# Editing a minibinder against a Halieaceae cupin

The target is a cupin from Halieaceae, possibly one domain of the full protein.

Target sequence: MRAFASSFDTNDIEWHHIKGEPGDAYNLDYEYSLLGYDLGAGKLDMMMRFRPGGGYCEPHSHIAATSIMILQGEQHLEEQLPDGGVKKIVRKAGEYALTGRDALPHLETGGPDGAVILLSLQTDTGILFEAFDPTFNKLFDFSIEDMVERWEGR

Starting binder: SFKSYLKFVGKYLIELKNAGVDVDDDFIKLFDEKNQKKLSKARIVIRLARILEVSEKRAFEILEKGYKEAQ

The two are predicted to dock like this:
Amino acid sequence: MRAFASSFDTNDIEWHHIKGEPGDAYNLDYEYSLLGYDLGAGKLDMMMRFRPGGGYCEPHSHIAATSIMILQGEQHLEEQLPDGGVKKIVRKAGEYALTGRDALPHLETGGPDGAVILLSLQTDTGILFEAFDPTFNKLFDFSIEDMVERWEGR
Amino acid sequence: SFKSYLKFVGKYLIELKNAGVDVDDDFIKLFDEKNQKKLSKARIVIRLARILEVSEKRAFEILEKGYKEAQ
């Protein structure tokens, strides 16, 4: 068990900025903070932040049971429907959601004023997410250990 | 296959090291058959991005292109 933060106040925690490159198929641009994890318990808590006028998170789907709490702004999702359509979802500050293995792959970004999102993840396999390319072909799984590796090398 | 992917990546890392890139020997050792359970594609991408000082997206693209060309 390791904790990296004792608060989720955006001014009191460290952020790791994930940014793509010019010319990419989508504008990868967001921040996250790893708050803590327990590998043996299959638990990870994190924050995500999207800046106003900012970019997207990597295309992904959830595997871990994920409690989502919108702390500031709006979370905007574009879910990929099996028939090829897109379902748009907007969650506003104060909203809660529980998502997981049955969720569809999606694009994720913030609203006009950005977003700050608390995520609490529980996994029985160690896998948090599936990563996708911009045309939603699966690339690889992303585990607790992978997230810790990314965080510690920030 | 993932095993064939790992053979490609291990060879690529040795080539980088021989070219003077600072590649950790402990990372190269993970590509031995007995250690490969500790590897994931995500972990490889994260580590390579650091080694090459590029984004993870760019590191992934380098690996996918190199692996495709090696087949």

Every structure and outcome here comes from computation, not measurement.

## Round 1: S40Y and R43N

The binder's S40, in a loop, hydrogen-bonds to target D146, while R43 in helix 4 grazes target D146 and E149. The predicted effect of S40Y and R43N on target engagement is a large reduction. The variant has no reliable placement on the target. Losing a hydrogen bond and a positive charge beside acidic residues could each contribute.

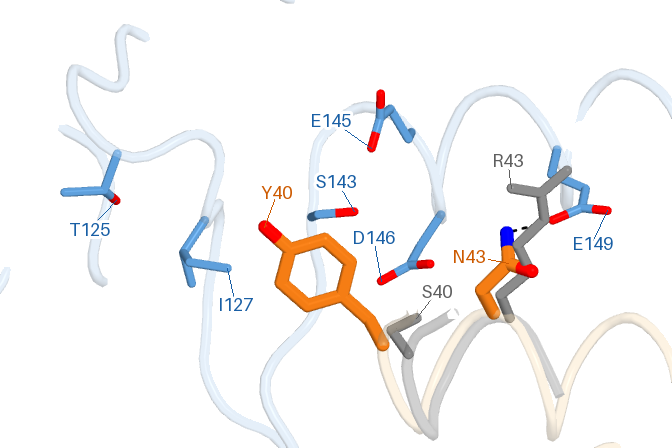
S40Y and R43N near target D146 and E149, with old side chains gray, new ones orange and target residues blue. Here and below, any dashes link polar atoms that lie close in one sampled model; the text counts only contacts that most of the models share.

## Round 2: K41Y and R50K

In the binder's helix 4, K41 rests against target F140. R50 contacts target G153 and holds E149 through a salt bridge and a hydrogen bond to its backbone. The expected effect of K41Y and R50K on affinity is detrimental. Y41 still meets F140, but K50 trades both E149 links for a hydrogen bond to G153's backbone. Arginine's broad, branched tip may matter beyond its charge, though K41Y could share the blame.

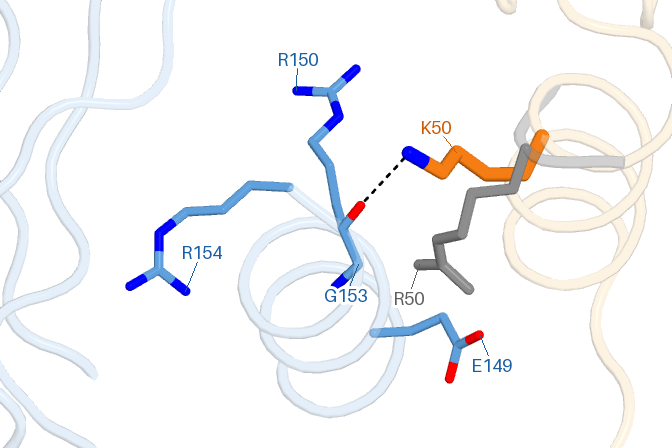
R50K beside target E149, R150 and G153.

## Round 3: K41Q

The binder's K41, lying against target F140, now changes alone. With K41Q, the binder is predicted to grip worse. Glutamine keeps the F140 contact, so contacts don't explain the drop. Lysine's charge may suit this largely acidic surface.

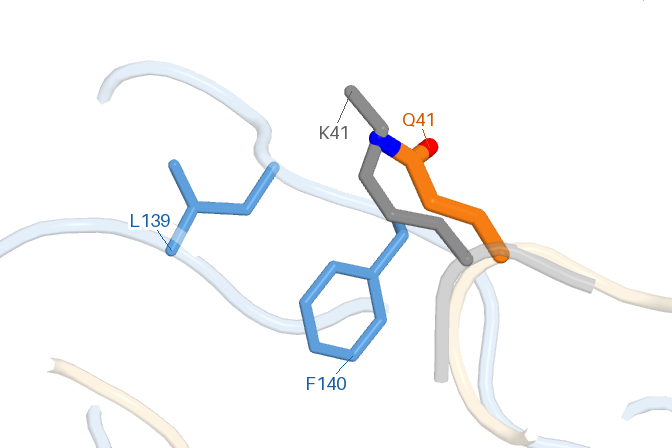
K41Q beside target L139 and F140.

## Round 4: S40Y and R47K

These edits replace the binder's S40, hydrogen-bonded to target D146, and R47 in helix 4, salt-bridged to target E149. The predicted outcome is a steep decline in binding. No dependable pose emerges. Tyrosine at 40 has now featured in both such failures, which makes it a suspect, although it has not been tested alone.

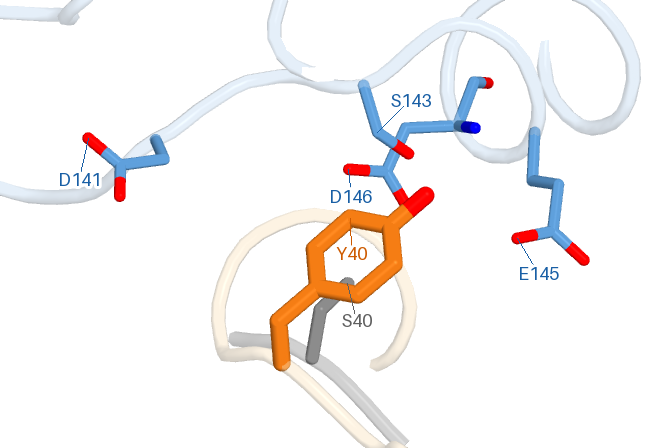
S40Y laid onto the earlier design's pose, near target S143 and D146.

## Round 5: S40K, K41L and A42R

The binder's S40 bonds to target D146, K41 touches F140, and A42 nestles against F140, F142 and D146. S40K, K41L and A42R make for a far worse binder in the prediction. The complex has no convincing arrangement. Arginine may overfill the alanine's space, but the three effects cannot be separated.

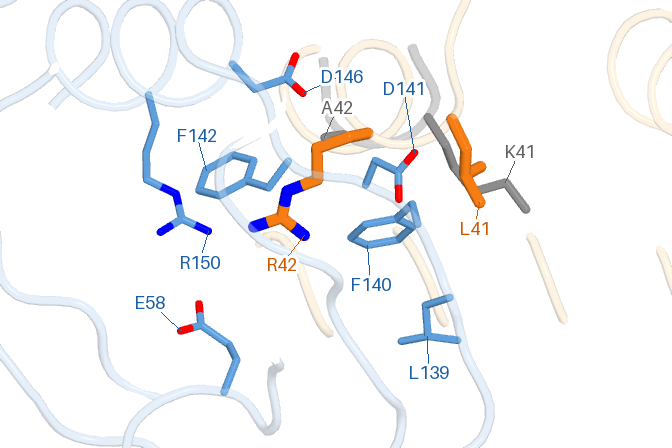
A42R and K41L near target F140, F142 and D146.

## Round 6: R50Y and R58K

The binder's R50 holds target E149 and touches G153, while R58 in helix 5 just brushes target E21. With R50Y and R58K, predicted engagement falls below the running best. K58 brushes E21 as before, but Y50 keeps only a faint touch on G153. The lost E149 links are the likelier cause.

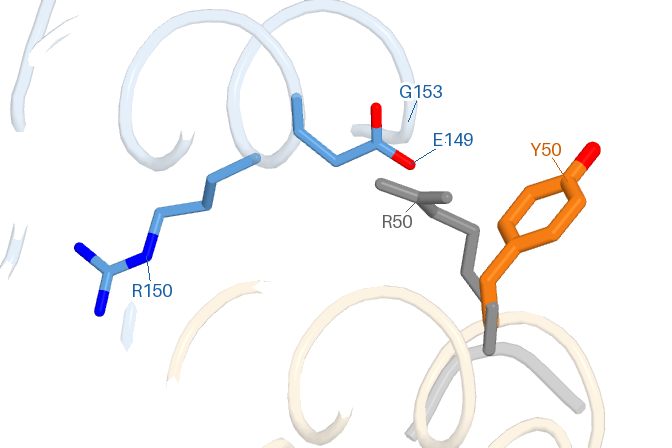
R50Y near target E149 and G153.

## Round 7: K57R

The binder's K57, in helix 5, lies against target D24 and forms a salt bridge with it. The expected effect of K57R on affinity is beneficial. Arginine keeps the bridge and also reaches target P134, probably helped by its longer, flatter side chain. K57R enters the running best.

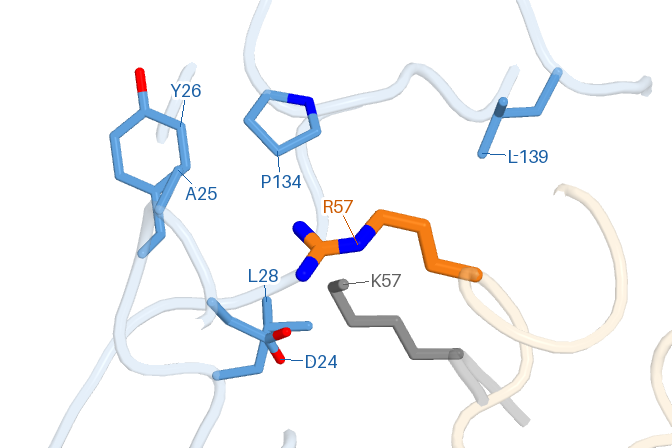
K57R near target D24, P134 and L139.

## Round 8: S40E, R47P and V54I

The binder's S40 bonds to target D146, R47 pairs with E149, and loop residue V54 skims E21. With S40E, R47P and V54I, the modelled grip is much worse. The binder finds no trustworthy position. Glutamate could repel D146, while proline removes a salt bridge and may disrupt helix 4.

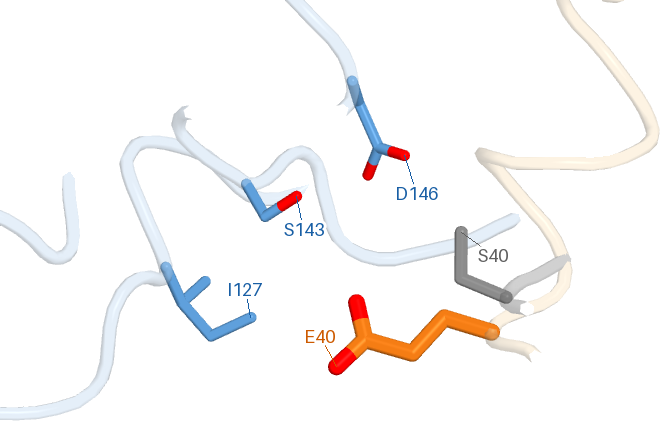
S40E near target S143 and D146.

## Round 9: S40R and F60Y

The binder's S40 has its hydrogen bond to target D146, and F60 in helix 5 sits against target L139 and F140. After S40R and F60Y, the predicted outcome is an improvement.

R40 forms salt bridges with target D141 and D146, hydrogen-bonds to D141's backbone and touches S143. Y60 keeps the hydrophobic contacts. Arginine looks well matched to the two aspartates, but the gain cannot be assigned to either edit alone. Both carry forward.

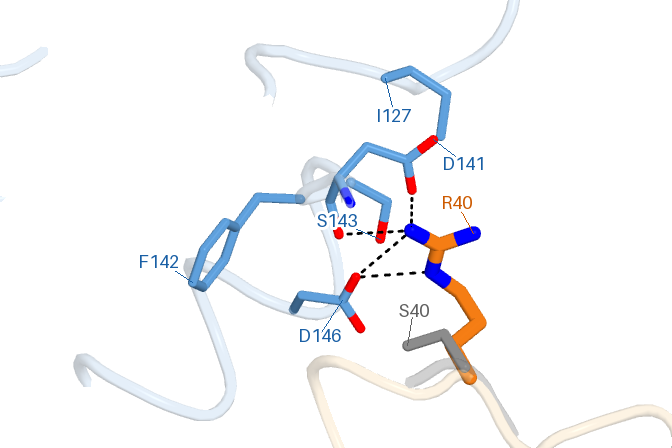
S40R among target D141, S143 and D146.

## Round 10: V54I and K65E

The binder's V54 only skims target E21, and K65 in helix 5 has no lasting target contact. V54I and K65E leave predicted binding essentially unchanged. The new residues are just as peripheral, which probably explains the indifference. Neither is kept.

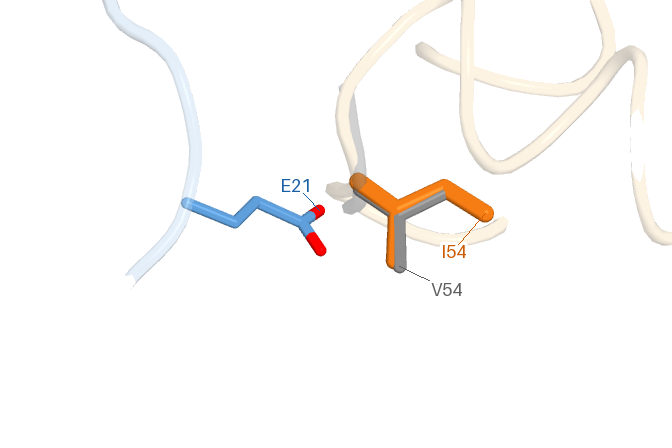
V54I beside target E21.

## Round 11: K29N

The binder's K29, in helix 2, makes no regular contact with the target. After K29N, predicted engagement is comparable to the running best. Asparagine also stays clear of the target, and the edit is dropped.

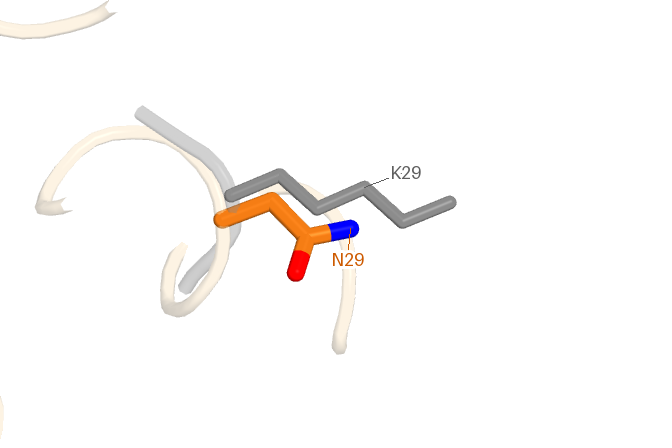
K29N, with no target residue close enough to draw.

## Round 12: G10K, V54I and E61D

The binder's G10 in helix 1 and E61 in helix 5 have no steady partners on the target, and V54 grazes E21. The expected effect of G10K, V54I and E61D on affinity is beneficial.

The edited residues gain no contacts themselves. Elsewhere, binder R40 adds a hydrogen bond to target S143 and binder R58 a salt bridge to target E21, while binder R57 leaves P134. A subtle repositioning may be responsible, but no single edit can take credit. All three join the running best.

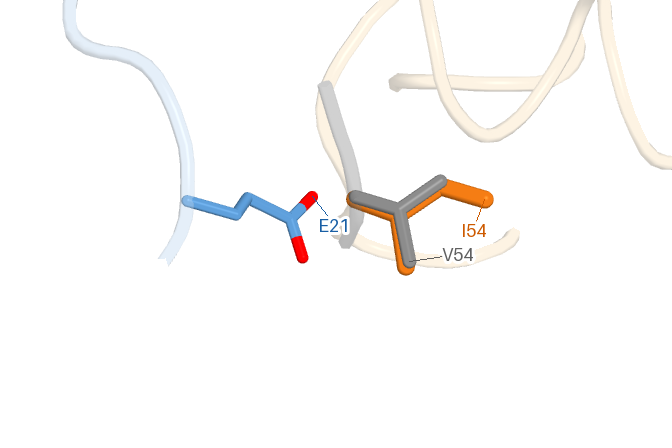
V54I next to target E21.

## Round 13: D22K, D24E and R40S

The binder's D22 and D24 occupy a loop with no stable target contact, while R40 engages target D141, S143 and D146. With D22K, D24E and R40S, the binder is predicted to grip about as well. K22 and E24 remain uninvolved, S40 keeps just a hydrogen bond to D146, and binder V45 loses touch with target F140. Serine's bond may be enough here. The running best stays.

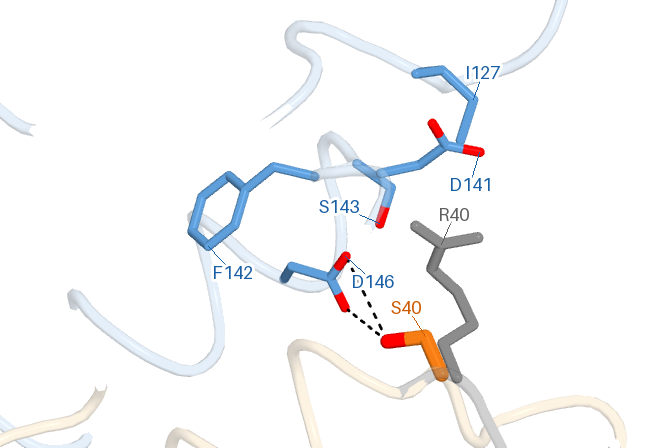
R40S near target D141, S143 and D146.

## Round 14: A42M, E56P and Y60L

The binder's A42 meets target F140, F142 and D146, and Y60 covers L139 and F140. E56, in helix 5, pairs with target R150 despite lying near the like-charged target E58. A42M, E56P and Y60L bring a sharp predicted decline. No credible pose remains. Crowding at 42, the lost salt bridge and the missing aromatic ring are all plausible causes.

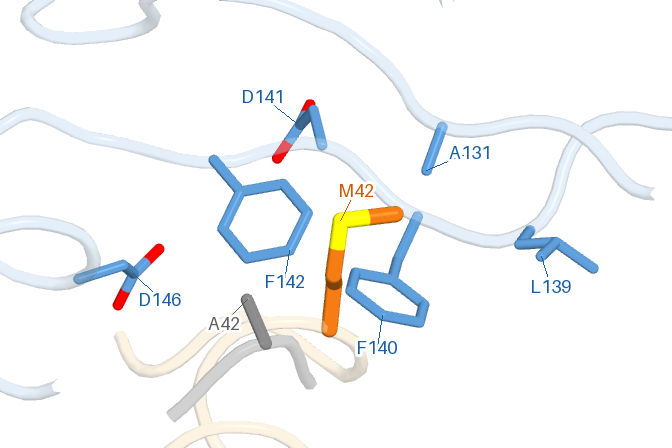
A42M laid onto the earlier design's pose, near target F140, F142 and D146.

## Round 15: K41M, I46V and R50E

Along the binder's helix 4, K41 touches target F140, I46 spans F142, D146, E149 and R150, and R50 holds E149. K41M, I46V and R50E make for a worse predicted binder.

M41 keeps F140, the shorter V46 retains only F142 and R150, and E50 hardly reaches G153. Binder R47 also releases E149 and binder R40 loses its bond to S143, although binder R43 gains a bridge to E149. Thinner packing and an acid near E149 probably both hurt.

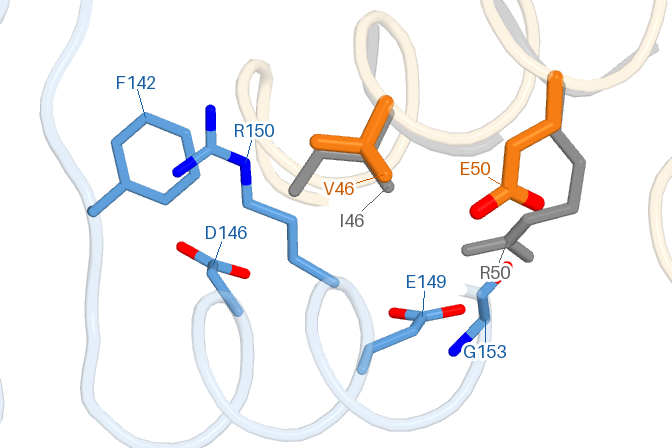
I46V and R50E near target F142, E149 and R150.

## Round 16: A42I, E56N and R58K

The binder's A42 sits against target F140, F142 and D146, while E56 and R58 form salt bridges with target R150 and E21, respectively. With A42I, E56N and R58K, predicted engagement is greatly reduced. The binder cannot be placed reliably. Again a larger residue at 42 accompanies a collapse, though losing the charge at 56 could also account for it.

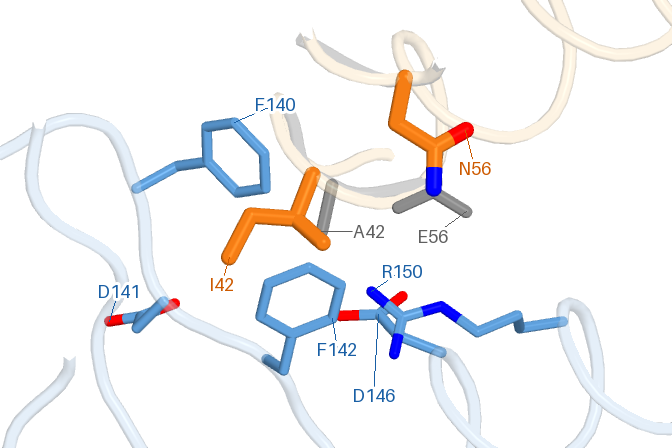
A42I and E56N laid onto the earlier design's pose, near target F142, D146 and R150.

## Round 17: R40S

The binder's R40, with its links to target D141, S143 and D146, now changes alone. R40S is expected to have little effect on affinity. Serine bonds to D146, and binder V45 slips off target F140. Arginine's extra contacts therefore seem dispensable in this background, so it may not explain round 9's gain. R40 stays in the running best.

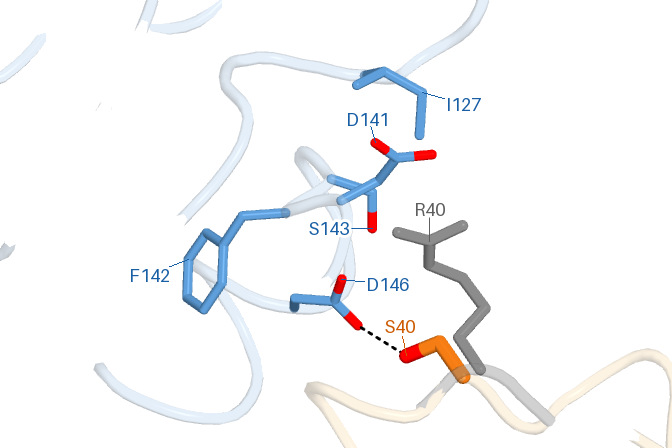
R40S beside target D141, S143 and D146.

## Round 18: F2W

The binder's F2, in helix 1, has no persistent target contact. With F2W, the modelled grip is about the same. Tryptophan gains no partner, and binder S55 loses a hydrogen bond to target E21 at little apparent cost. The edit is not kept.

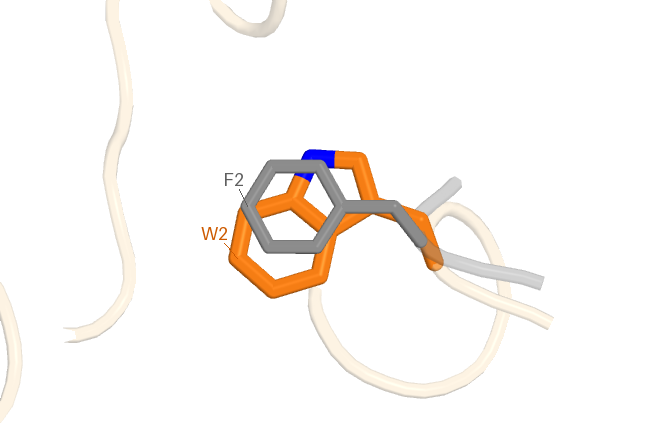
F2W, with no target residue near enough to show.

## Round 19: I28L and R40S

The binder's I28, in helix 2, stays off the target, while R40 engages target D141, S143 and D146. After I28L and R40S, predicted binding shows no real change. L28 makes no steady contact, S40 bonds to D146, and binder V45 again leaves F140. Serine once more appears sufficient, and neither edit carries forward.

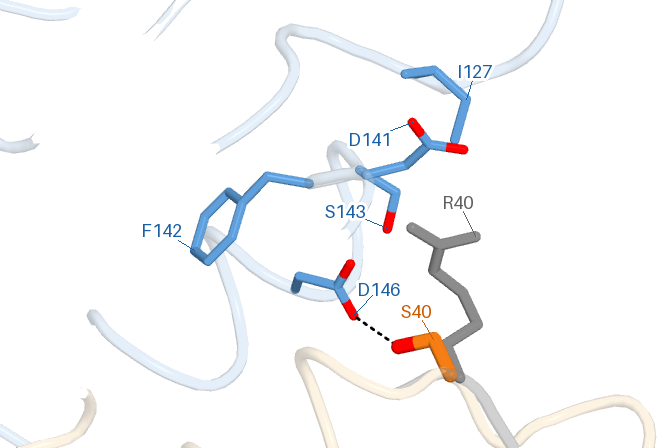
R40S with target D141, S143 and D146.

## The final design

The overall best comes from round 12 and carries G10K, S40R, V54I, K57R, F60Y and E61D. It is predicted to bind far better than the start, with a confidently modelled interface.

Final binder: SFKSYLKFVKKYLIELKNAGVDVDDDFIKLFDEKNQKKLRKARIVIRLARILEISERRAYDILEKGYKEAQ

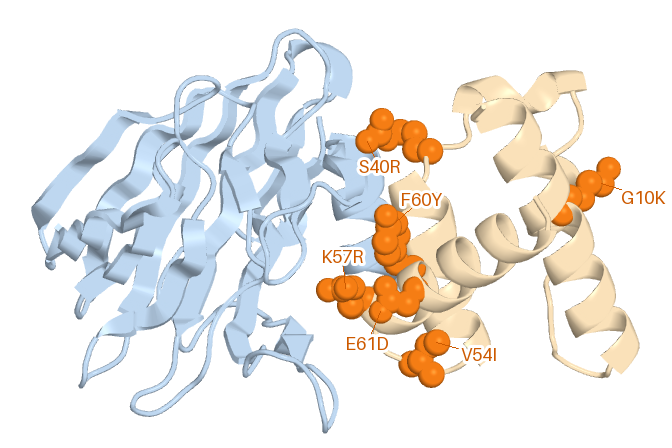
The final complex, with the target pale blue, the binder pale orange and side chains changed from the start as orange spheres.

## What this target wants

The predictions favor a binder whose helices 4 and 5 cover the target's L139, F140 and F142 and offer positive charge to the surrounding acids. On the binder, that means a small alanine at 42, isoleucine at 46 and an aromatic ring at 60, with V45 also touching F140.

Around that core, they favor lysine at 41 and arginines at 43, 47 and 50, facing target D146 and E149. Arginine beats lysine at 57, where it finally rests against target D133 and L139. Binder S55 and R58 engage target E21, and binder E56 complements target R150. Position 40 accepts serine or arginine.

The predictions argue against glutamine at 41, enlarging 42, replacing R50 or E56, and tyrosine, lysine or glutamate at 40. Only the first was tested alone, so the other warnings rest on combined edits.